User: The target is bacterial chorismate mutase.

Target sequence: MSDDWWHERLSHYREVIRSMDHEILELIEKRMKACAEIGEIKIHLNKPVFDPEQEKMVLKDKAKTGAALGLDEGFVKDLMILIMNYSKRLQSQRVTIAEKENRYFAEKTGELVTR

Starting minibinder sequence: MTREEAREMLDEIEEIVKKSKSSYQVLFGPIMSAFENGDDNLLLWNIELFLVLLEDELEENEDLSEEARENHKEMIVLAREFIKKMKAQ

Predicted structure:
């Protein structure tokens, strides 16, 4: 096989990876929007936006899903922590605004809060 | 709690994390970023997640060394104290 054939294969797989990276970013953006909608719903219903036990269970579930796909469980857990934190960053800003505007009162420790 | 006191407590926890598993290190970028940006809700949420992950590891991982167990216990105490002080404000 010629050197040109190997360079063409390299170029091809670089393009495949660039395409996959774009799809990954698009899915992260779509996930972000879905999480933002869920956060707004929870604010409207005066429900807690954050649940650490649920997040722990999501991480365990995704580690298992990743393992079934042949991915390293530690890698999947780390990846999901970062993706989920990106969504939480938007949600926390929305919660902070809603709290300052007295539109959201869910789950403040030691406070008189109605649901 | 003053901002300087909060930073010192987070730095103390992070030093223990550096001696521990790399997966806990991935949490401290987000923790410190929330602190630096003054996002108190996100900071609290990130520390609360850190706490439940530590508690789960300590309870369920029978293979932790004695040193790792003590590190987890120390981080749990510090995380609980930090959460308590944040919620008292």
């Amino acid at each position: 096989m010629s050197d040109d054939w190997w360079h063409e294969r390299l170029s091809h797989y670089r393009e495949v990876i660039r395409s996959m990276d774009h799809e990954i970013l698009e899915l992260i953006e779509k996930r972000m929007k879905a999480c933002a909608e869920i956060g707004e719903i929870k604010i409207h219903l005066n429900k807690p936006v954050f649940d650490p036990e649920q997040e722990k269970m999501v991480l365990k579930d995704k580690a298992k899903t990743g393992a079934a796909l042949g991915l390293d469980e530690g890698f999947v857990k780390d990846l999901m922590i970062l993706i989920m934190n990106y969504s939480k960053r938007l949600q926390s800003q929305r919660v902070t605004i809603a709290e300052k505007e007295n539109r959201y009162f869910a789950e403040k420790t030691g406070e008189l809060v109605t649901r | 709690m003053t901002r300087e006191e909060a930073r010192e407590m987070l730095d103390e926890i992070e030093e223990i994390v550096k001696k521990s598993k790399s997966s806990y290190q991935v949490l401290f970028g987000p923790i410190m970023s929330a602190f630096e940006n003054g996002d108190d809700n996100l900071l609290l949420w990130n520390i609360e997640l850190f706490l439940v992950l530590l508690e789960d590891e300590l309870e369920e991982n029978e293979d932790l060394s004695e040193e790792a167990r003590e590190n987890h216990k120390e981080m749990i105490v510090l995380a609980r104290e930090f959460i308590k002080k944040m919620k008292a404000q």

Every structure and binding effect discussed here is computed rather than measured. Does the E60I design bind the target less well than the incumbent, our starting sequence?

Advisor: Yes, it is predicted to bind less well, so the starting sequence stays. Binder Glu60, in helix 3, has no steady target contact, and isoleucine only grazes target Lys60. Binder Glu48 also loses its contact with target Pro52. Removing a negative charge near a lysine may be part of the cost.

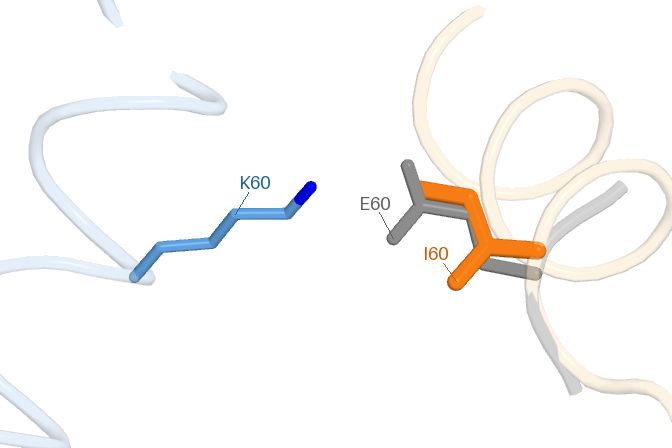
E60I beside target Lys60, with the old side chain in gray, the new one in orange and target residues in blue. Throughout, dashed lines are the polar contacts of just the one model drawn; a bond that most other predictions lack is treated as absent in the text.

User: Is Q89N worth synthesizing if my goal is tighter binding?

Advisor: Probably not; predicted binding looks unchanged. Position 89 is the binder's last residue, and neither glutamine nor the shorter asparagine holds a contact with the target. Gln89 stays.

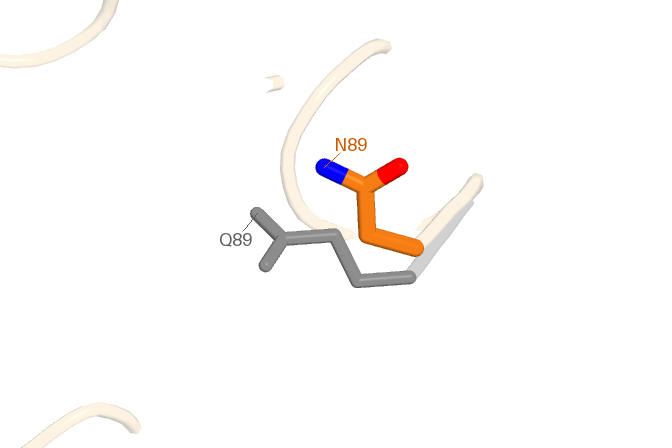
Q89N, with no target residue near enough to be drawn.

User: Report the expected binding outcome of E48H relative to the incumbent.

Advisor: Likely comparable, so it is not kept. Binder Glu48, in helix 3, rests against target Pro52, while histidine reaches target Phe50 as well. A ring is a plausible partner for both, but the added contact brings no evident benefit.

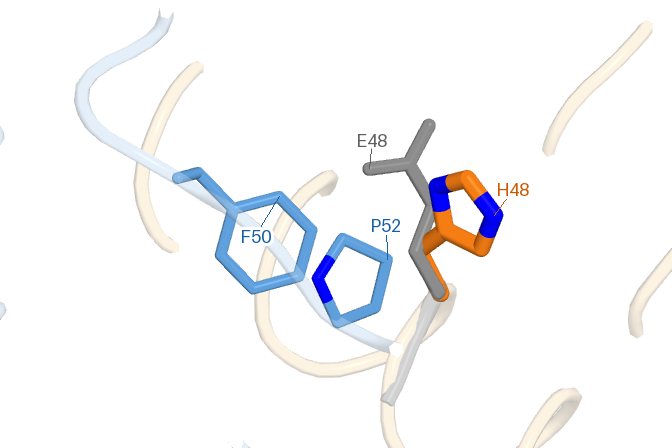
E48H with target Phe50 and Pro52.

User: Does the design with E14N and N41I bind less well than the incumbent?

Advisor: No, it is predicted to bind better, and it becomes the incumbent with both changes. Binder Asn41, in helix 3, hydrogen-bonds to target Thr96 and Glu99. Isoleucine gives up those bonds and settles against target Ser92, Val95 and Thr96, while binder Glu48 loses touch with target Pro52.

Covering that patch with a nonpolar side chain may be worth more than hydrogen bonds that water can also supply. Binder position 14, in helix 1, has no steady contact before or after, so N41I is the likelier cause, though this design cannot separate the two.

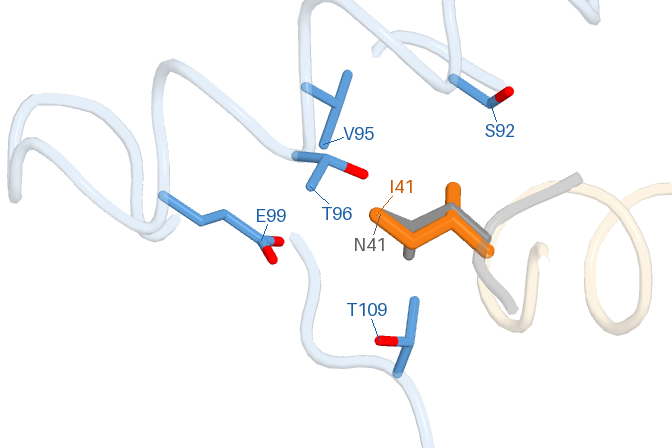
N41I with target Ser92, Val95, Thr96 and Glu99.

User: Would E48M be worth making for tighter binding?

Advisor: Probably not; modelled binding is about the same. In the new incumbent, binder Glu48 lies against target Phe50, and methionine does likewise. A more hydrophobic side chain seems to add nothing here, so Glu48 remains.

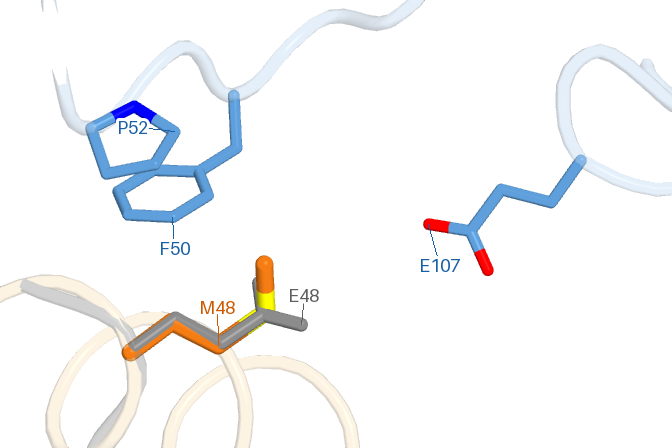
E48M with target Phe50, Pro52 and Glu107.

User: What is the expected outcome of E48Q relative to the incumbent?

Advisor: Likely improved, and E48Q is carried forward. Binder Gln48 keeps the contact with target Phe50 and adds target Pro52. Glutamine has much the same shape as glutamate without the charge, which may suit this nonpolar surface. That is at best a partial explanation: methionine is also uncharged, and histidine reaches the same residues in the starting design, yet neither helps.

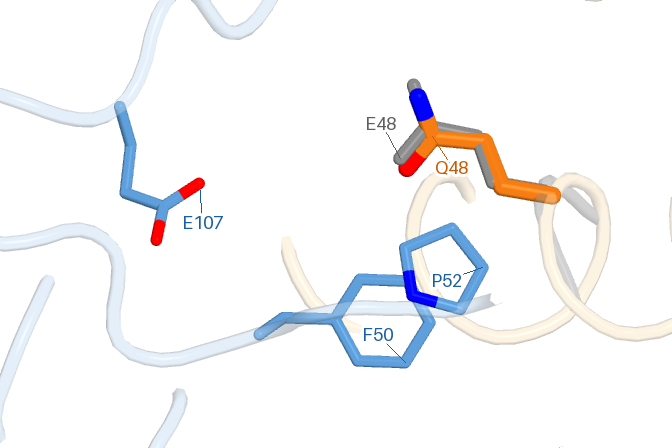
E48Q with target Phe50, Pro52 and Glu107.

User: Does L53Y bind less well than the incumbent?

Advisor: Yes, far less well in the prediction, so Leu53 stays. This binder leucine, in helix 3, sits against target Lys56 and Leu59, whereas tyrosine keeps only Leu59. Binder Leu49 picks up both target residues, but binder Ser22 and Ser23 lose their hydrogen bonds to target Asp78. The large ring probably fits poorly and disturbs the interface beyond its own site.

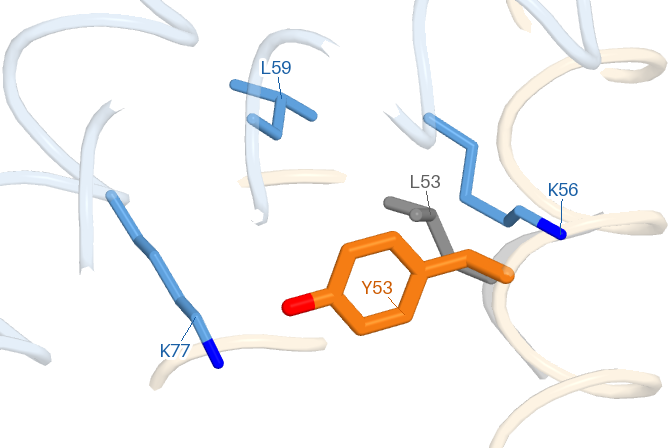
L53Y with target Lys56, Leu59 and Lys77.

User: Is W45S worth synthesizing for tighter binding?

Advisor: No, it is predicted to bind worse and is dropped. Binder Trp45, in helix 3, spans Val49 and Phe50 on a target loop and Lys88, Gln91, Ser92 and Val95 on a target helix. Serine touches target Phe50 and hydrogen-bonds to target Lys88, but leaves the rest. The binder shifts position, and its Gln48 comes away from target Phe50. A hydrogen bond apparently cannot replace the broad surface of the indole ring.

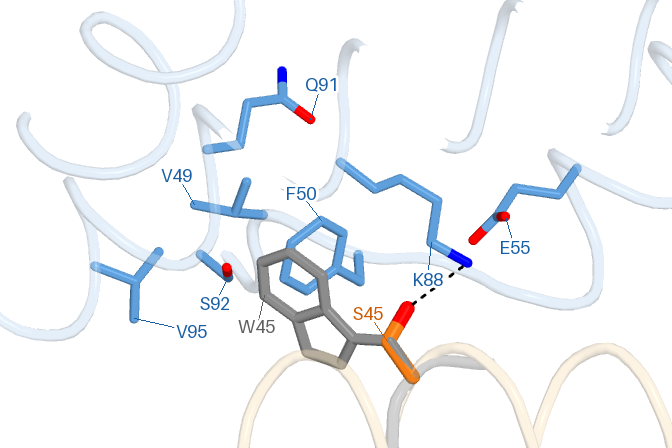
W45S with target Val49, Phe50, Glu55, Lys88, Gln91, Ser92 and Val95.

User: Report the expected outcome of W45L against the incumbent.

Advisor: Likely impaired, by a large margin, so Trp45 stays. Of tryptophan's partners, leucine retains only target Phe50. Again the binder moves, and its Gln48 loses that same residue. Hydrophobicity alone seems insufficient here. Leucine also lacks serine's hydrogen bond to target Lys88, which may be why its loss is larger.

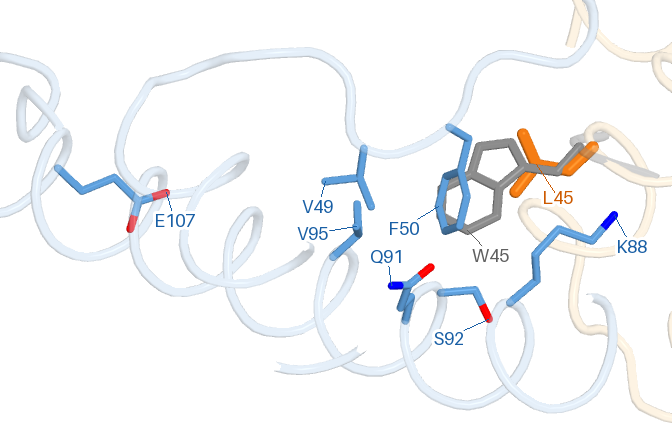
W45L with target Val49, Phe50, Lys88, Gln91, Ser92, Val95 and Glu107.

User: Does V52L bind less well than the incumbent?

Advisor: Yes, computed binding is weaker, and Val52 is retained. At this binder position in helix 3, both side chains meet target Pro52, Glu53 and Lys56. With leucine, binder Gln48 loses target Pro52, although binder Glu60 gains a salt bridge to target Lys60. The extra bulk finds no new partner and may crowd its neighbours.

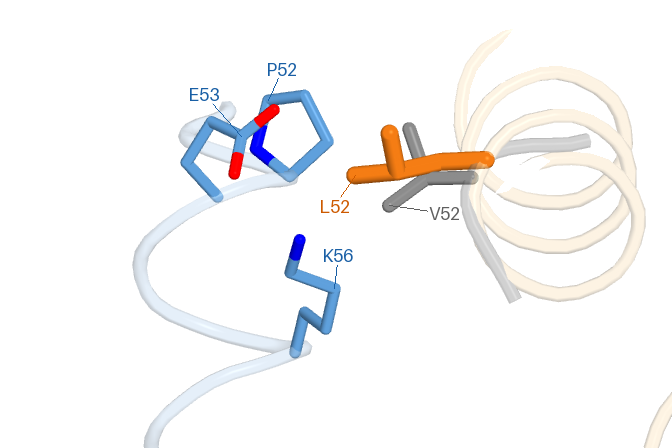
V52L with target Pro52, Glu53 and Lys56.

User: If I want tighter binding, is L49M worth making?

Advisor: No, it is expected to bind worse, so Leu49 stays. Binder Leu49, in helix 3, leans on target Glu55, and methionine extends to target Phe50, Pro52 and Lys56 too. Meanwhile, binder Gln48, Val52 and Leu53 lose their respective contacts with target Pro52, Glu53 and Lys56. The longer side chain appears to gain its contacts at its neighbours' expense.

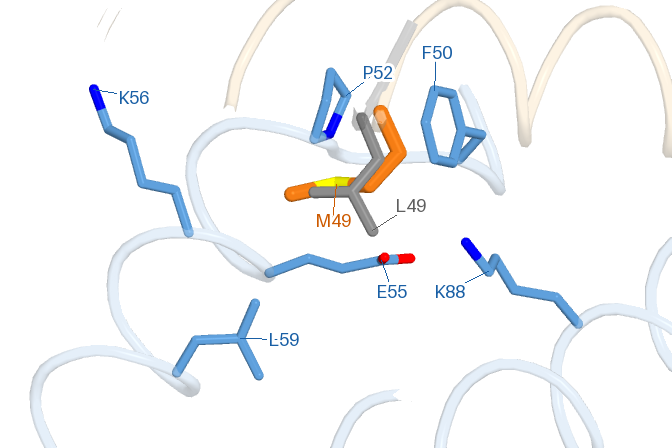
L49M with target Phe50, Pro52, Glu55 and Lys56.

User: What binding outcome is expected for L53A relative to the incumbent?

Advisor: Likely much impaired, and the change is dropped. Binder Leu53 reaches target Lys56 and Leu59, while alanine holds on to neither. As with tyrosine, binder Leu49 takes up those contacts, and binder Ser22 and Ser23 lose their hydrogen bonds to target Asp78. A salt bridge from binder Glu60 to target Lys60 does not make up the difference. The site seems to want an aliphatic side chain of moderate size.

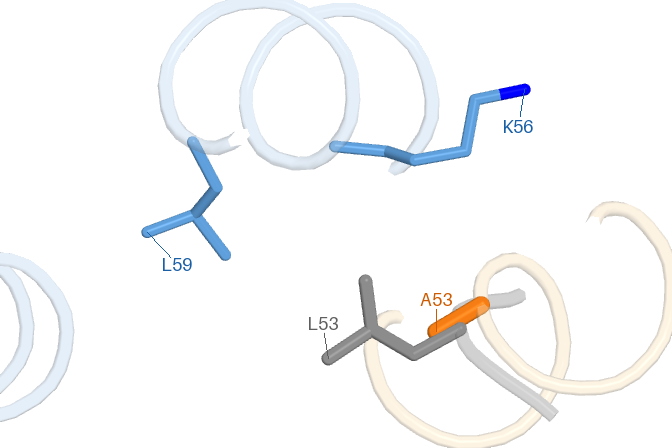
L53A with target Lys56 and Leu59.

User: Does P30L bind less well than the incumbent?

Advisor: No, it is predicted to bind better and becomes the incumbent. Binder Pro30, in helix 2, touches only target Asn85, while leucine also covers target Ile81 and Leu82. Added hydrophobic contact may help, as may removing a proline from a helix. Elsewhere, binder Ser22 and Ser23 lose their hydrogen bonds to target Asp78, so those appear dispensable, and binder Lys21 is no longer close to the like charge of target Lys77.

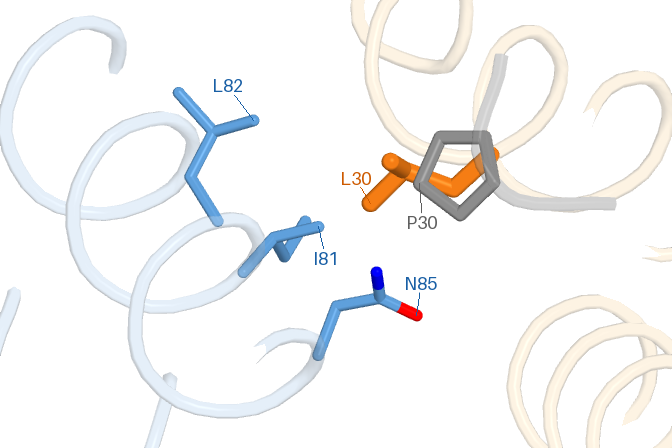
P30L with target Ile81, Leu82 and Asn85.

User: Is the design with I41N and W45H worth synthesizing for tighter binding?

Advisor: No, its predicted binding is far worse, and neither change is kept. Binder Ile41 sits against target Ser92, Val95 and Thr96, a patch that asparagine merely brushes. Binder Trp45 now also hydrogen-bonds to target Glu107. Histidine in its place touches target Phe50, Pro52 and Lys88 and hydrogen-bonds to Glu55 and Lys88, but gives up target Val49, Gln91, Ser92, Val95 and Glu107.

The binder shifts, and its Gln48 and Val52 lose contacts too. Reduced nonpolar coverage is a plausible cause, though the cost cannot be divided between the changes.

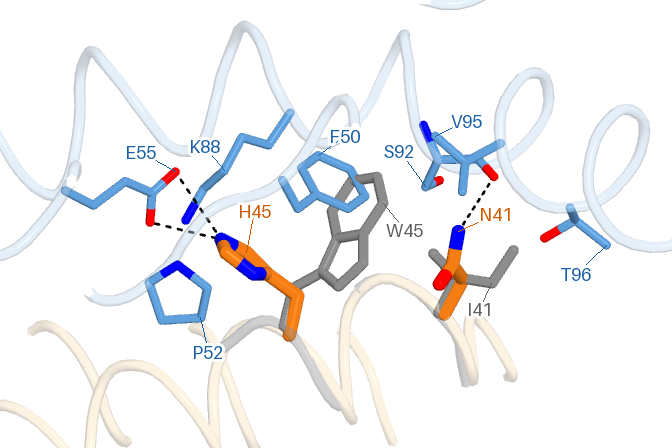
I41N and W45H with target Phe50, Pro52, Glu55, Lys88, Ser92, Val95 and Thr96.

User: Report the expected outcome of S20A with Q48E relative to the incumbent.

Advisor: Likely comparable, so the incumbent stands. Binder position 20, in helix 1, has no steady target contact either way, and both Gln48 and Glu48 of the binder lie against target Phe50. The hydrogen bonds to target Asp78 return, along with the like-charge pairing at target Lys77.

Glutamine's earlier advantage does not show here. It may depend on context, since binder Gln48 no longer reaches target Pro52 in this incumbent, or S20A may offset a loss.

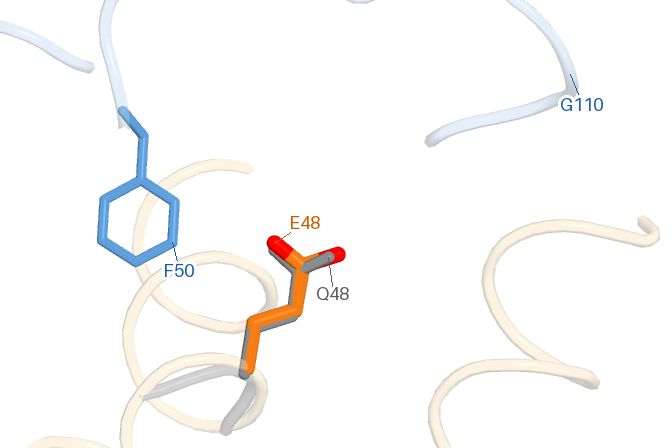
Q48E with target Phe50 and Gly110.

User: Does the design with L30A and L53V bind less well than the incumbent?

Advisor: No, it is modelled to bind about as well, and the incumbent stays. Binder Ala30 keeps target Asn85 but loses Ile81 and Leu82, while binder Val53 keeps target Lys56 but loses Leu59. The interactions at target Lys77 and Asp78 reappear here too.

The contacts do not explain why these losses are tolerated. Perhaps valine is just large enough at binder position 53, and some of the benefit of P30L comes from removing proline, but the paired changes leave both ideas unconfirmed.

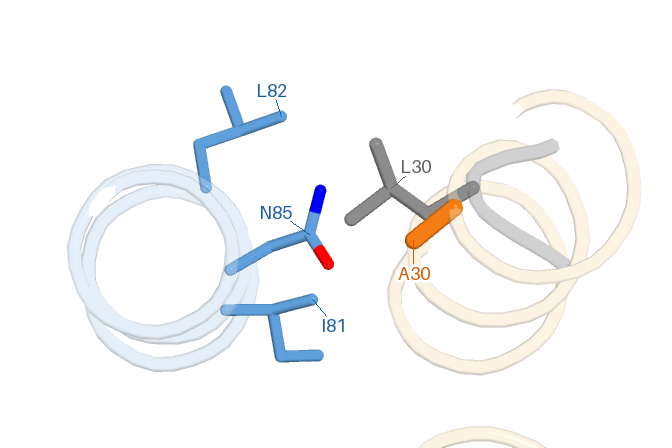
L30A with target Ile81, Leu82 and Asn85.

User: Is A88F worth making if I want tighter binding?

Advisor: Probably not; computed binding looks unchanged, and Ala88 stays. Neither side chain at this binder position in helix 4 engages the target steadily. Binder Trp45 loses its contact and hydrogen bond with target Glu107, which suggests that this interaction matters little.

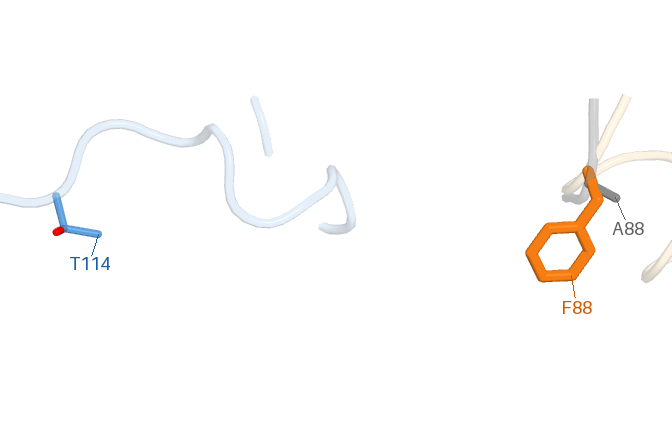
A88F with target Thr114.

User: What is the expected outcome of D40E against the incumbent?

Advisor: Likely comparable, so Asp40 remains. This binder aspartate, at the start of helix 3, touches target Leu112, whereas glutamate has no lasting contact. That interaction seems to contribute little.

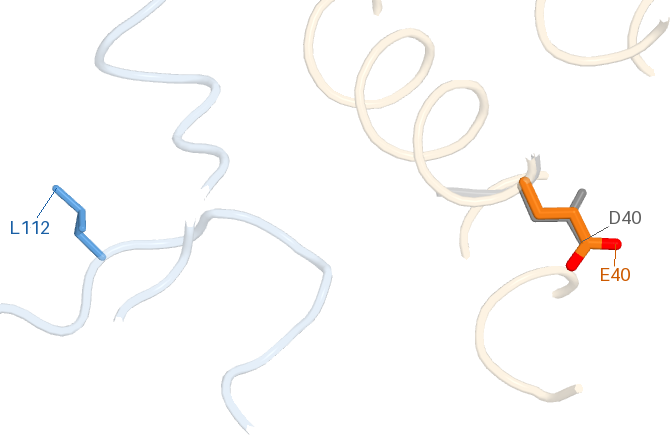
D40E with target Leu112.

User: Does E60D bind less well than the incumbent?

Advisor: No, it is predicted to bind about as well, and it is not adopted. Binder Glu60 only grazes target Lys60, while the shorter aspartate forms a salt bridge with it. Such pairs often yield little when exposed, because both charges are already well hydrated, and that may apply here.

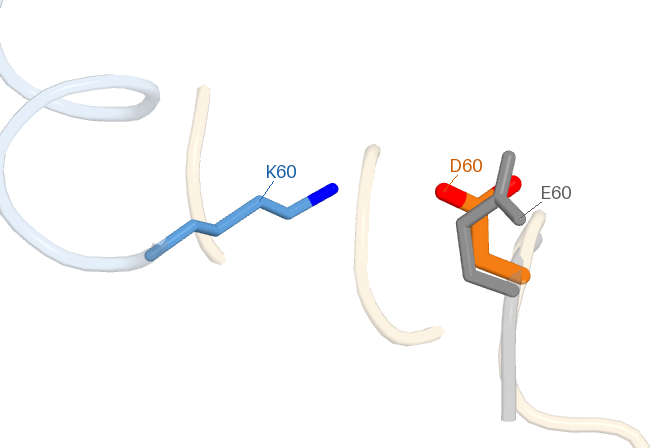
E60D with target Lys60.

User: Which design is best overall, and what does this target want from a binder?

Advisor: The best carries E14N, P30L, N41I and E48Q. It is predicted to bind far better than the starting design, and its interface is modelled with confidence.

Its sequence: MTREEAREMLDEINEIVKKSKSSYQVLFGLIMSAFENGDDILLLWNIQLFLVLLEDELEENEDLSEEARENHKEMIVLAREFIKKMKAQ

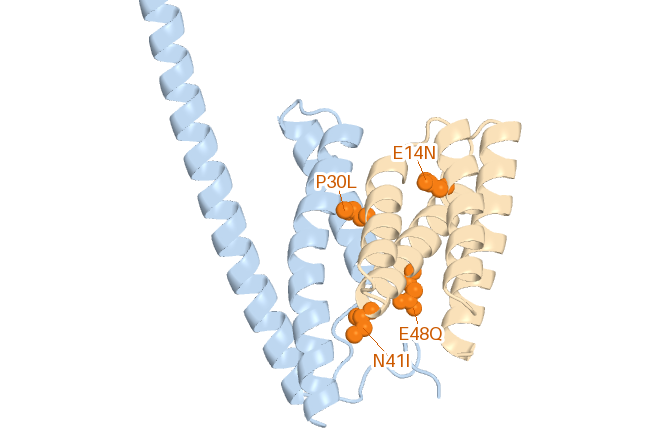
The whole final complex, with the target in pale blue, the binder in pale orange and the side chains that differ from the start as orange spheres.

The predictions favor an interface built on binder helix 3, with the large aromatic Trp45 bridging the target's Val49 and Phe50 loop and its helix from Lys88 to Val95. Beside it, they favor a nonpolar binder Ile41 against target Ser92, Val95 and Thr96, although that evidence comes only from paired changes. Further along, binder Leu49, Val52 and Leu53 suit the target stretch from Pro52 to Leu59, where aliphatic side chains of closely matched size seem to matter. Glutamine at binder position 48, next to target Phe50, helps in at least one context. On binder helix 2, leucine is preferred to proline at position 30, facing target Ile81, Leu82 and Asn85.

The model also retains hydrogen bonds from binder Asp39 to target Ser92 and from binder Asn46 to target Asn85 and Lys88, salt bridges from binder Asp56 to target Lys56 and Lys60, and packing by binder Val26, Leu27 and Leu42. No design changes these, so their importance is untested.

In the binder, the predictions argue against shrinking Trp45, placing alanine or tyrosine at position 53, leucine at 52, methionine at 49 or isoleucine at 60. They give little reason to pursue another salt bridge to target Lys60 or to alter the binder's C-terminal end.